# Mutating a minibinder against a Bacillota sulfate transporter

The target was a sulfate transporter from Bacillota, possibly a single domain of it.

Target sequence: MHDVISLKNVTKTFGGHAVLNNFSAEIPLCGVTVFRGASGAGKTTLFRLLMGLEKPDSGEICGLEDKKPAVVFQEDRLLPWSTALENAATGSDESRAREALVRLGLGDNLCQLPRELSGGMNRRVAIARALAYGGDVLFLDEPFTGLDEENKKIAADAMREANIPILVITHDDAEADLFGAFCEIRID

Starting binder sequence: DEFEEEDEEEIEEIRRRMERIKIIMEIIMKIMKALNKKIKRADKEKDEEGKKIKAILSLILIILLEKLGDLMDEFEELEEELEEIQQ

In silico complex, binder last:
Amino acid sequence: MHDVISLKNVTKTFGGHAVLNNFSAEIPLCGVTVFRGASGAGKTTLFRLLMGLEKPDSGEICGLEDKKPAVVFQEDRLLPWSTALENAATGSDESRAREALVRLGLGDNLCQLPRELSGGMNRRVAIARALAYGGDVLFLDEPFTGLDEENKKIAADAMREANIPILVITHDDAEADLFGAFCEIRID
Amino acid sequence: DEFEEEDEEEIEEIRRRMERIKIIMEIIMKIMKALNKKIKRADKEKDEEGKKIKAILSLILIILLEKLGDLMDEFEELEEELEEIQQ
């Protein structure tokens, strides 16, 4: 049974600066893991390494070889000429996208373009896209930016309902608490 | 005016590049949808071949998703450039 992501002595540098330096951790592939650390401590780089978008300079990463990642990027990355429904259906089908958008309180907004939606609505479209995309692990990079407190709770509940491991970067203790019980990994 | 004619040519070049980016992004989305369907099928097989197919296609899918984001950043830069010329 394979229950963890294992990082062993992982180093990653950019322009001579080590963003991760001999970093080791075991990340549970169940429940929620919250990643903490100072701005610029390498949290987003760690996510990129875990998703395979970067290669470590040295060390090993194991445990994700047969896992499909779903991701909420730090920025919404919505197509400006596409409706909320079309954006949420990126890489998936409209049925799943519609269900996710309705779950996130956007059932009346399916045909609107990003410029017709608030920043918080666009953030929820990006979250719906990740949920509809469907994955074995959910990567969340500052997922609650622009959301009011009610919508943060709605989004957290919707993401937990996916019932897959959640890896989340957030600096806000109140946001982390929305996921209920979680483990923490600190990157310094 | 000669000066305004050159601006119109530059505007048209920027618009053509934006249209090419849009077309590329739409093609990427279609490929991602097809790959996701293949991943779901491979996942149901539950043998070593299916696991290898899922792993390879999942990596390609996330690379395409990042490429989509890069193209959106370029599209936004071109929109800003277009706005500056038209002031």

Every structure described here, and every rise, fall or lack of change in affinity, was computed rather than measured.

## 1. p.Phe75Leu

With p.Phe75Leu, predicted affinity decreased relative to the starting design, which served as the reference. Phe75, in the binder's second helix, had rested against target Pro80 and Trp81, whereas leucine only grazed Trp81. Binder Met29 also lost its contact with target Thr90. Reduced nonpolar contact, with nothing gained in return, probably explained the decrease.

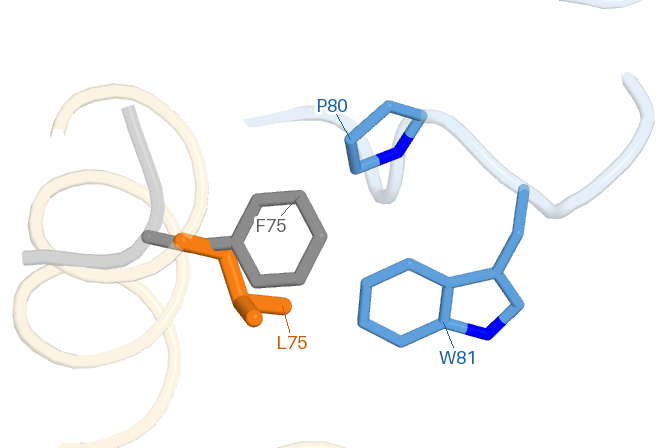
The p.Phe75Leu site beside target Pro80 and Trp81, with the old side chain in gray, the new one in orange and target residues in blue. These views use one predicted model apiece and draw its polar contacts as dashes; a bond that most other predictions lack is treated as absent in the text.

## 2. p.Lys22Tyr + p.Gly69Ser

The mutant p.Lys22Tyr + p.Gly69Ser was expected to be a weaker binder. In the reference, Lys22 of the binder's first helix lay against target Trp81, and Gly69 of the second just reached target Arg77. The mutant could not be placed reliably on the target, so its contacts offered no way to apportion blame.

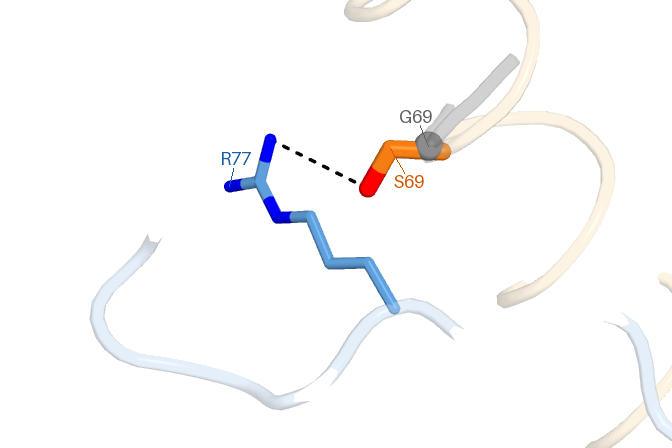
The p.Gly69Ser site with target Arg77.

## 3. p.Lys54Glu + p.Glu66Ala

The modelled interface deteriorated with p.Lys54Glu + p.Glu66Ala, both in the second helix. Binder Lys54 had formed a salt bridge with target Asp136 and a hydrogen bond to the backbone of target Asp66; glutamate merely brushed target Lys68. Binder Glu66 had paired with target Arg48. Alanine gave that up, although it kept target Leu53, reached Phe73 and hydrogen-bonded to Arg77 through its backbone. The lost charge pairs were a plausible cause.

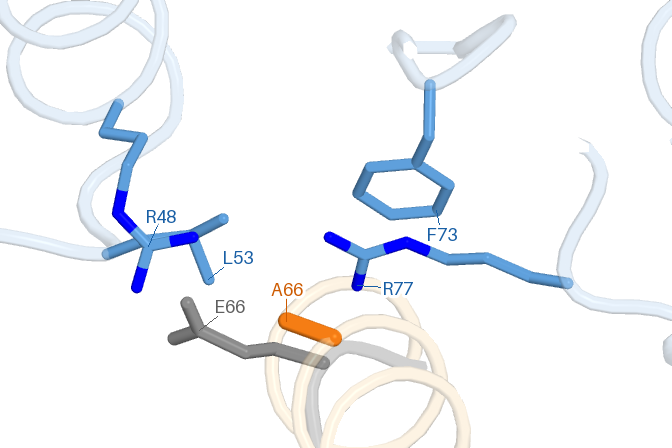
The p.Glu66Ala site among target Arg48, Leu53, Phe73 and Arg77.

## 4. p.Asn36Leu + p.Leu65Gln

Predicted affinity also decreased for p.Asn36Leu + p.Leu65Gln. Asn36, in the binder's first helix, had hydrogen-bonded to target Lys68 and the backbones of Gly91 and Tyr133. Leucine still touched the latter two, but its side chain cannot form hydrogen bonds. Binder Gln65 kept its predecessor's contact with target Phe73 and added Tyr133, placing a polar amide among aromatic rings. Either mismatch could have been costly.

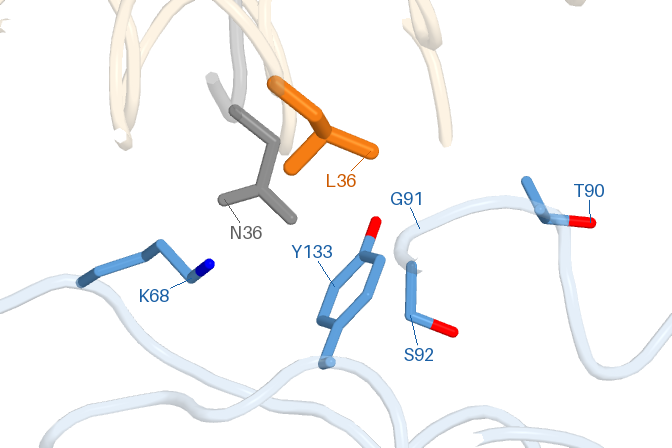
The p.Asn36Leu site with target Lys68, Gly91 and Tyr133.

## 5. p.Ala55Thr + p.Phe75Tyr

Combining p.Ala55Thr + p.Phe75Tyr left the modelled interface about as good as the reference. In the binder's second helix, Thr55 turned a faint contact with target Glu65 into a closer one with a hydrogen bond to its backbone. Binder Tyr75 preserved the ring contacts with target Pro80 and Trp81, while binder Met72 lost target Leu78. The extra hydrogen bond brought no net benefit, and neither mutation was kept.

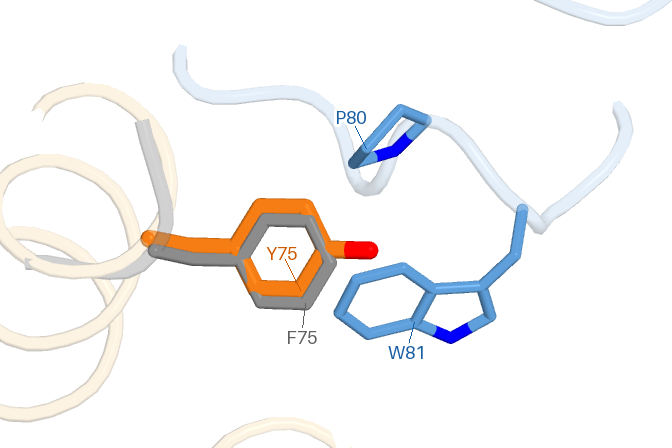
The p.Phe75Tyr site next to target Pro80 and Trp81.

## 6. p.Glu48Pro + p.Ile62Leu

For p.Glu48Pro + p.Ile62Leu, predicted affinity was essentially unchanged, and the reference stayed. Binder position 48, in the second helix, had no consistent target contact as either residue. Binder Leu62 met target Met51, Leu53 and Pro69 just as isoleucine had, suggesting that this hydrophobic patch accepted either shape.

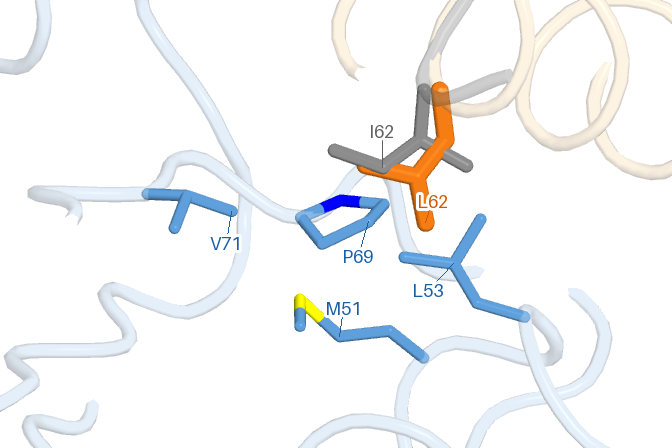
The p.Ile62Leu site with target Met51, Leu53, Pro69 and Val71.

## 7. p.Lys22Leu

The single mutant p.Lys22Leu was expected to be a weaker binder. Binder Lys22 had contacted target Trp81, and once again replacing it left no trustworthy model of the complex. Lysine can lay its long chain along a tryptophan ring and bring its positive charge near the aromatic face. Neither leucine nor tyrosine offers that combination, although the reason remained uncertain.

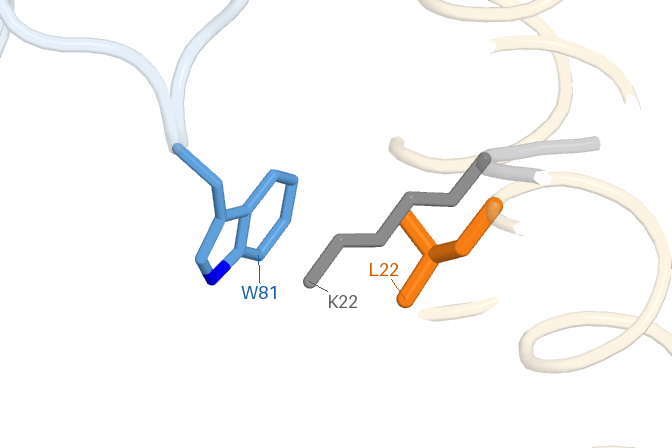
The p.Lys22Leu site beside target Trp81.

## 8. p.Leu59Arg

The modelled interface improved with p.Leu59Arg, and this mutant became the reference. Leu59, in the binder's second helix, had sat against the target loop residue Gly52, whereas arginine hydrogen-bonded to its backbone. Nearby, binder Ile62 exchanged target Pro69 for Val71. An exposed loop backbone may have suited a long hydrogen-bond donor, though this bond did not persist in later models.

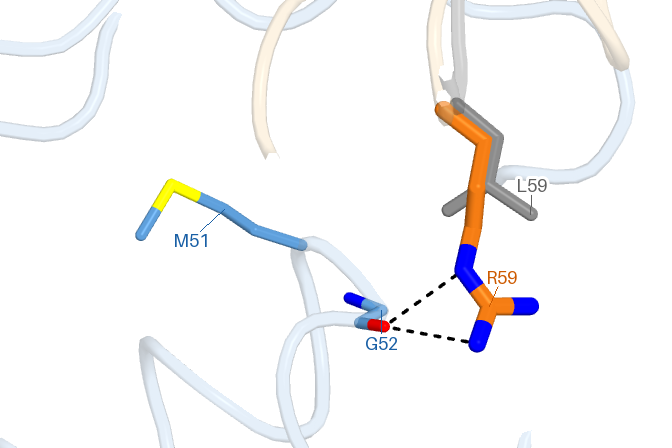
The p.Leu59Arg site near target Met51 and Gly52.

## 9. p.Lys33Thr + p.Asn36Gln

Introducing p.Lys33Thr + p.Asn36Gln into the first helix decreased predicted affinity. Binder position 33 only skimmed target Gly91 before and after. Binder Gln36 retained the hydrogen bond to the Gly91 backbone but lost the one to target Lys68. Binder Met32 and Ile62 also lost target Thr90 and Val71, respectively. Glutamine's extra methylene may have misplaced the amide, although this mutation was not tested alone.

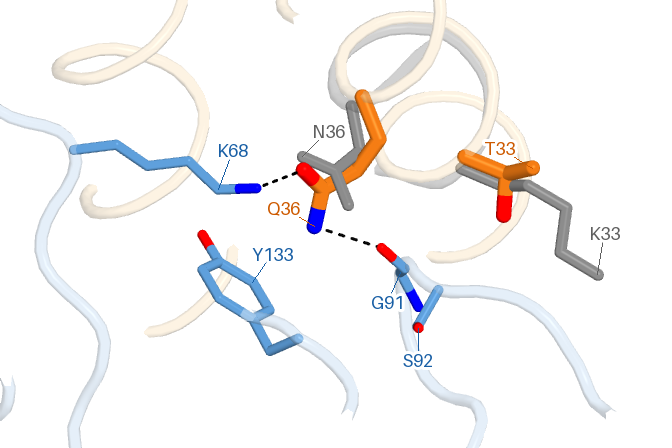
The p.Lys33Thr + p.Asn36Gln sites with target Lys68, Gly91, Ser92 and Tyr133.

## 10. p.Lys40Glu

With p.Lys40Glu, predicted affinity increased, and the mutation was carried forward. Lys40, in the binder's first helix, had no lasting target contact in the reference, and in the starting design it had lain near the similarly charged target Arg96. Glutamate formed a salt bridge with that arginine. Matching the charges apparently outweighed a lost contact between binder Met72 and target Leu78.

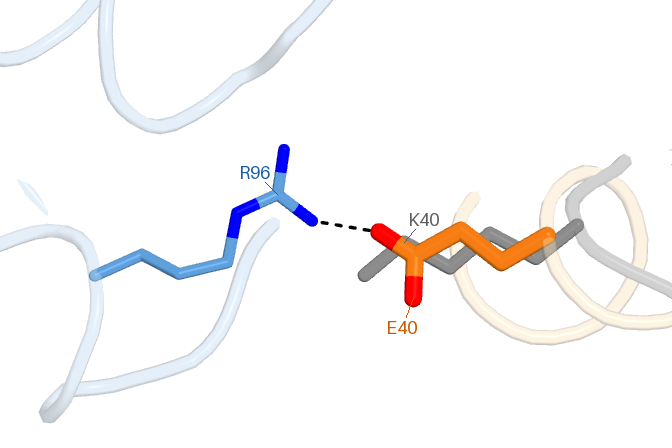
The p.Lys40Glu site with target Arg96.

## 11. p.Ile63Val

The mutation p.Ile63Val made no appreciable difference to the modelled interface and was not kept. Both residues, in the binder's second helix, made only glancing contact with target Leu53. At so peripheral a position, removing a little hydrocarbon probably mattered little.

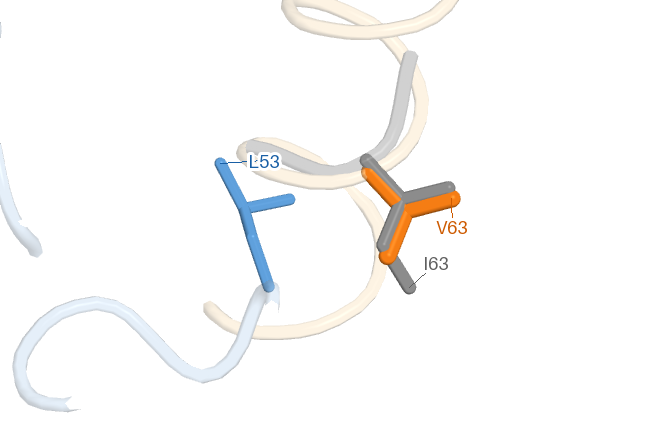
The p.Ile63Val site near target Leu53.

## 12. p.Arg59Glu

The charge reversal p.Arg59Glu was expected to give a weaker binder. In this reference, binder Arg59 only lightly touched target Gly52, while glutamate formed a salt bridge with target Lys55. The contacts therefore did not explain the result, and a new salt bridge was no guarantee of improvement.

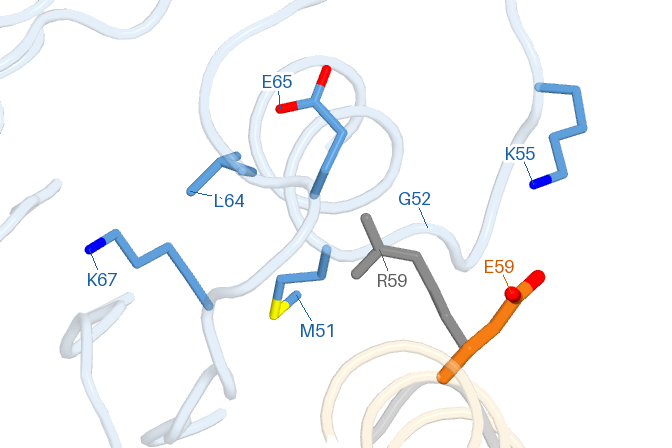
The p.Arg59Glu site with target Met51, Gly52, Lys55 and Glu65.

## 13. p.Gly69Gln + p.Met72Asp

With p.Gly69Gln + p.Met72Asp in the second helix, the modelled interface deteriorated. Binder Gln69 went beyond glycine's faint contact, meeting target Phe73 and Arg77 and hydrogen-bonding to the latter. However, binder Met72 had nestled against target Arg77 and Pro80, and aspartate scarcely reached Leu78 and Pro80. A short, charged side chain probably suited this largely nonpolar loop poorly, though the glutamine could also have contributed.

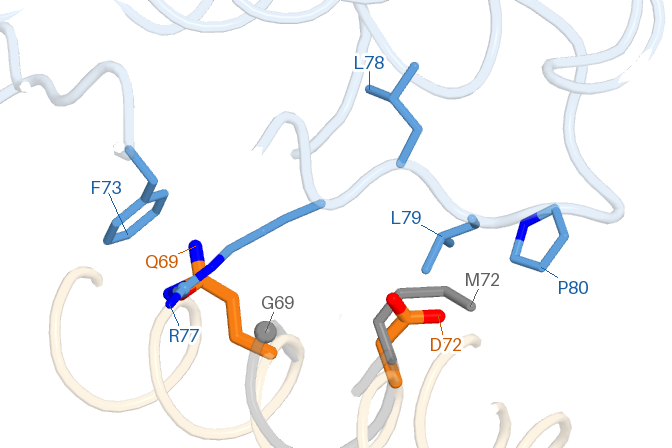
The p.Gly69Gln + p.Met72Asp sites with target Phe73, Arg77, Leu78 and Pro80.

## 14. p.Glu26Phe + p.Met29Leu

Predicted affinity held roughly level with p.Glu26Phe + p.Met29Leu in the first helix, so the reference stayed. Binder Phe26 gave up the glutamate's hydrogen bond to target Trp81 and found no stable partner. Binder Leu29 preserved the contacts with target Leu79 and Thr90, and binder Met72 regained target Leu78. The hydrogen bond thus seemed dispensable.

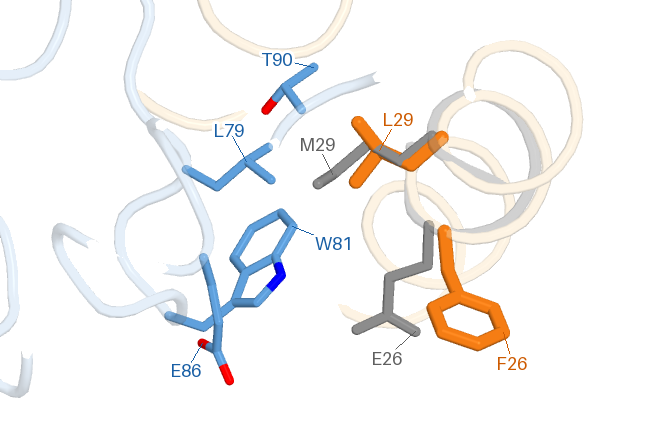
The p.Glu26Phe + p.Met29Leu sites with target Leu79, Trp81 and Thr90.

## 15. p.Met72Ile + p.Phe75Val

The mutant p.Met72Ile + p.Phe75Val was expected to be a stronger binder and became the reference. Binder Ile72 lay along target Arg77, Leu78 and Leu79, where methionine had met Arg77 and Pro80. Binder Val75 kept target Trp81 but relinquished Pro80, and binder Glu26 lost its hydrogen bond to Trp81. The two branched side chains may have fitted this loop well together, but neither could be credited alone. An aromatic ring at binder position 75 was evidently not essential.

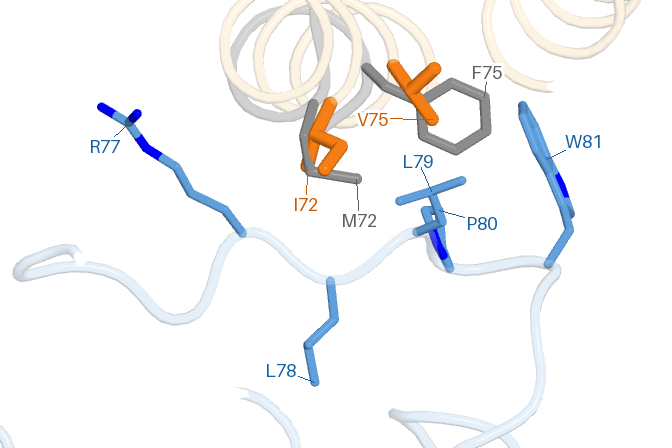
The p.Met72Ile + p.Phe75Val sites along target Arg77, Leu78, Leu79, Pro80 and Trp81.

## 16. p.Lys33Glu + p.Lys54Glu

Predicted affinity decreased sharply with p.Lys33Glu + p.Lys54Glu. Binder position 33 lost its slight contact with target Gly91 and Ser92, and binder position 54 switched its salt bridge from target Asp136 to Lys68. The whole binder shifted. Despite some new contacts, its Lys22, Met25 and Met32 lost target Trp81, Leu79 and Thr90, respectively. Losing the Asp136 pairing may have unsettled the first helix as well.

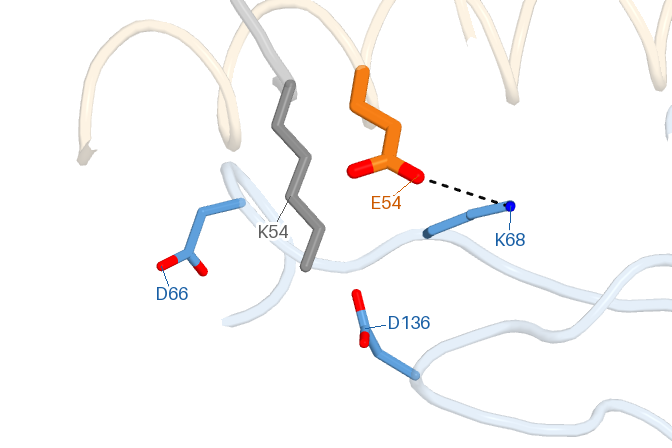
The p.Lys54Glu site with target Asp66, Lys68 and Asp136.

## 17. p.Lys33Glu + p.Arg59Asn

The modelled interface was of similar quality with p.Lys33Glu + p.Arg59Asn, and the reference was retained. Binder position 33 still skimmed target Gly91 and Ser92, and binder position 59 still skimmed target Met51 and Gly52. Because Glu33 was tolerated here, p.Lys54Glu became the likelier cause of the preceding mutant's decline. Binder position 59 seemed to accept a neutral polar residue too.

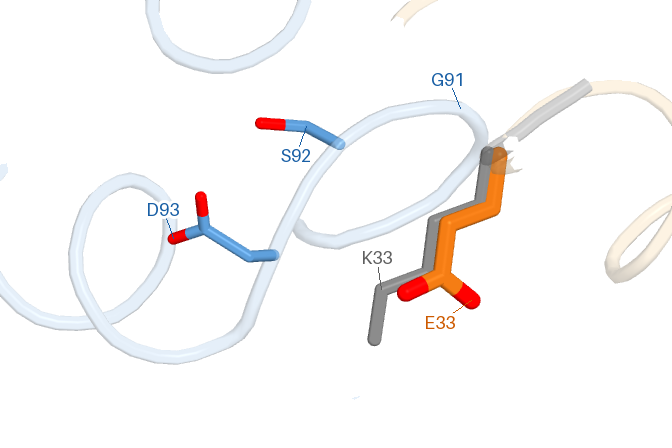
The p.Lys33Glu site near target Gly91, Ser92 and Asp93.

## 18. p.Ile39Val + p.Ala55Gly

With p.Ile39Val + p.Ala55Gly, predicted affinity increased, giving a new reference. Val39, in the binder's first helix, settled against target Lys68, which isoleucine had only grazed. Binder Gly55 lightly touched target Asp66 as well as Glu65, and binder Lys51 gained contact with that aspartate. Smaller side chains may have let both helices approach this loop more closely, though their separate effects were unknown.

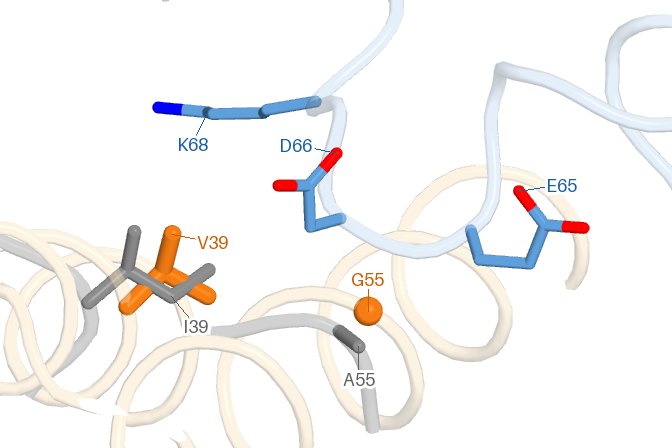
The p.Ile39Val + p.Ala55Gly sites with target Glu65, Asp66 and Lys68.

## The best design

Mutant 18 was the best overall, carrying p.Ile39Val + p.Lys40Glu + p.Ala55Gly + p.Leu59Arg + p.Met72Ile + p.Phe75Val. Its interface was modelled with confidence, and it was expected to be a far stronger binder than the starting design.

Final binder sequence: DEFEEEDEEEIEEIRRRMERIKIIMEIIMKIMKALNKKVERADKEKDEEGKKIKGILSRILIILLEKLGDLIDEVEELEEELEEIQQ

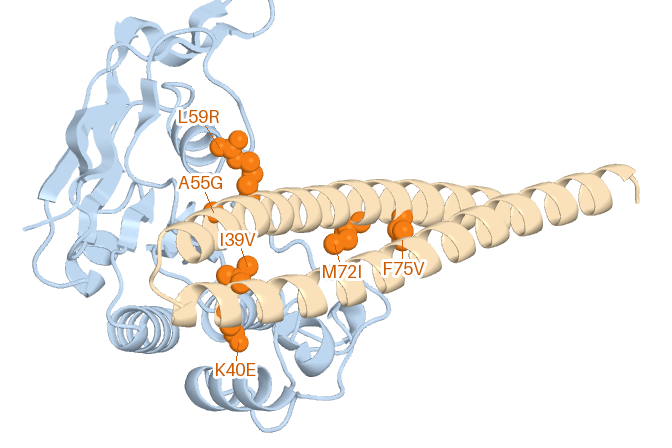
The final complex, with the target in pale blue, the binder in pale orange and side chains that differ from the start as orange spheres.

## What the predictions favored

The predictions favored nonpolar coverage of the target's Arg77 to Trp81 loop and Thr90, supplied by binder Met25, Met29, Met32, Ile72 and Val75, with Lys22 against Trp81. Binder Leu61, Ile62 and Leu65 covered target Tyr133, the Met51, Leu53 and Val71 patch, and Phe73, respectively. Leucine appeared acceptable at binder positions 29 and 62.

Among polar contacts, they favored binder Glu40 opposite target Arg96, binder Lys54 opposite target Asp136, and binder Glu66 opposite target Arg48 and Arg77. Binder Asn36 offered a short amide to target Lys68 and the Gly91 and Tyr133 backbones. Arginine outperformed leucine at binder position 59, and small residues at 39 and 55 were favored as a pair.

The clearest binder changes to avoid were replacing Lys22, placing glutamate at 54 or 59, and introducing leucine alone at 75. Replacing Asn36, Leu65, Glu66 or Gly69, or placing aspartate at 72, also accompanied lower predicted affinity, but only in double mutants, so those cautions were less certain.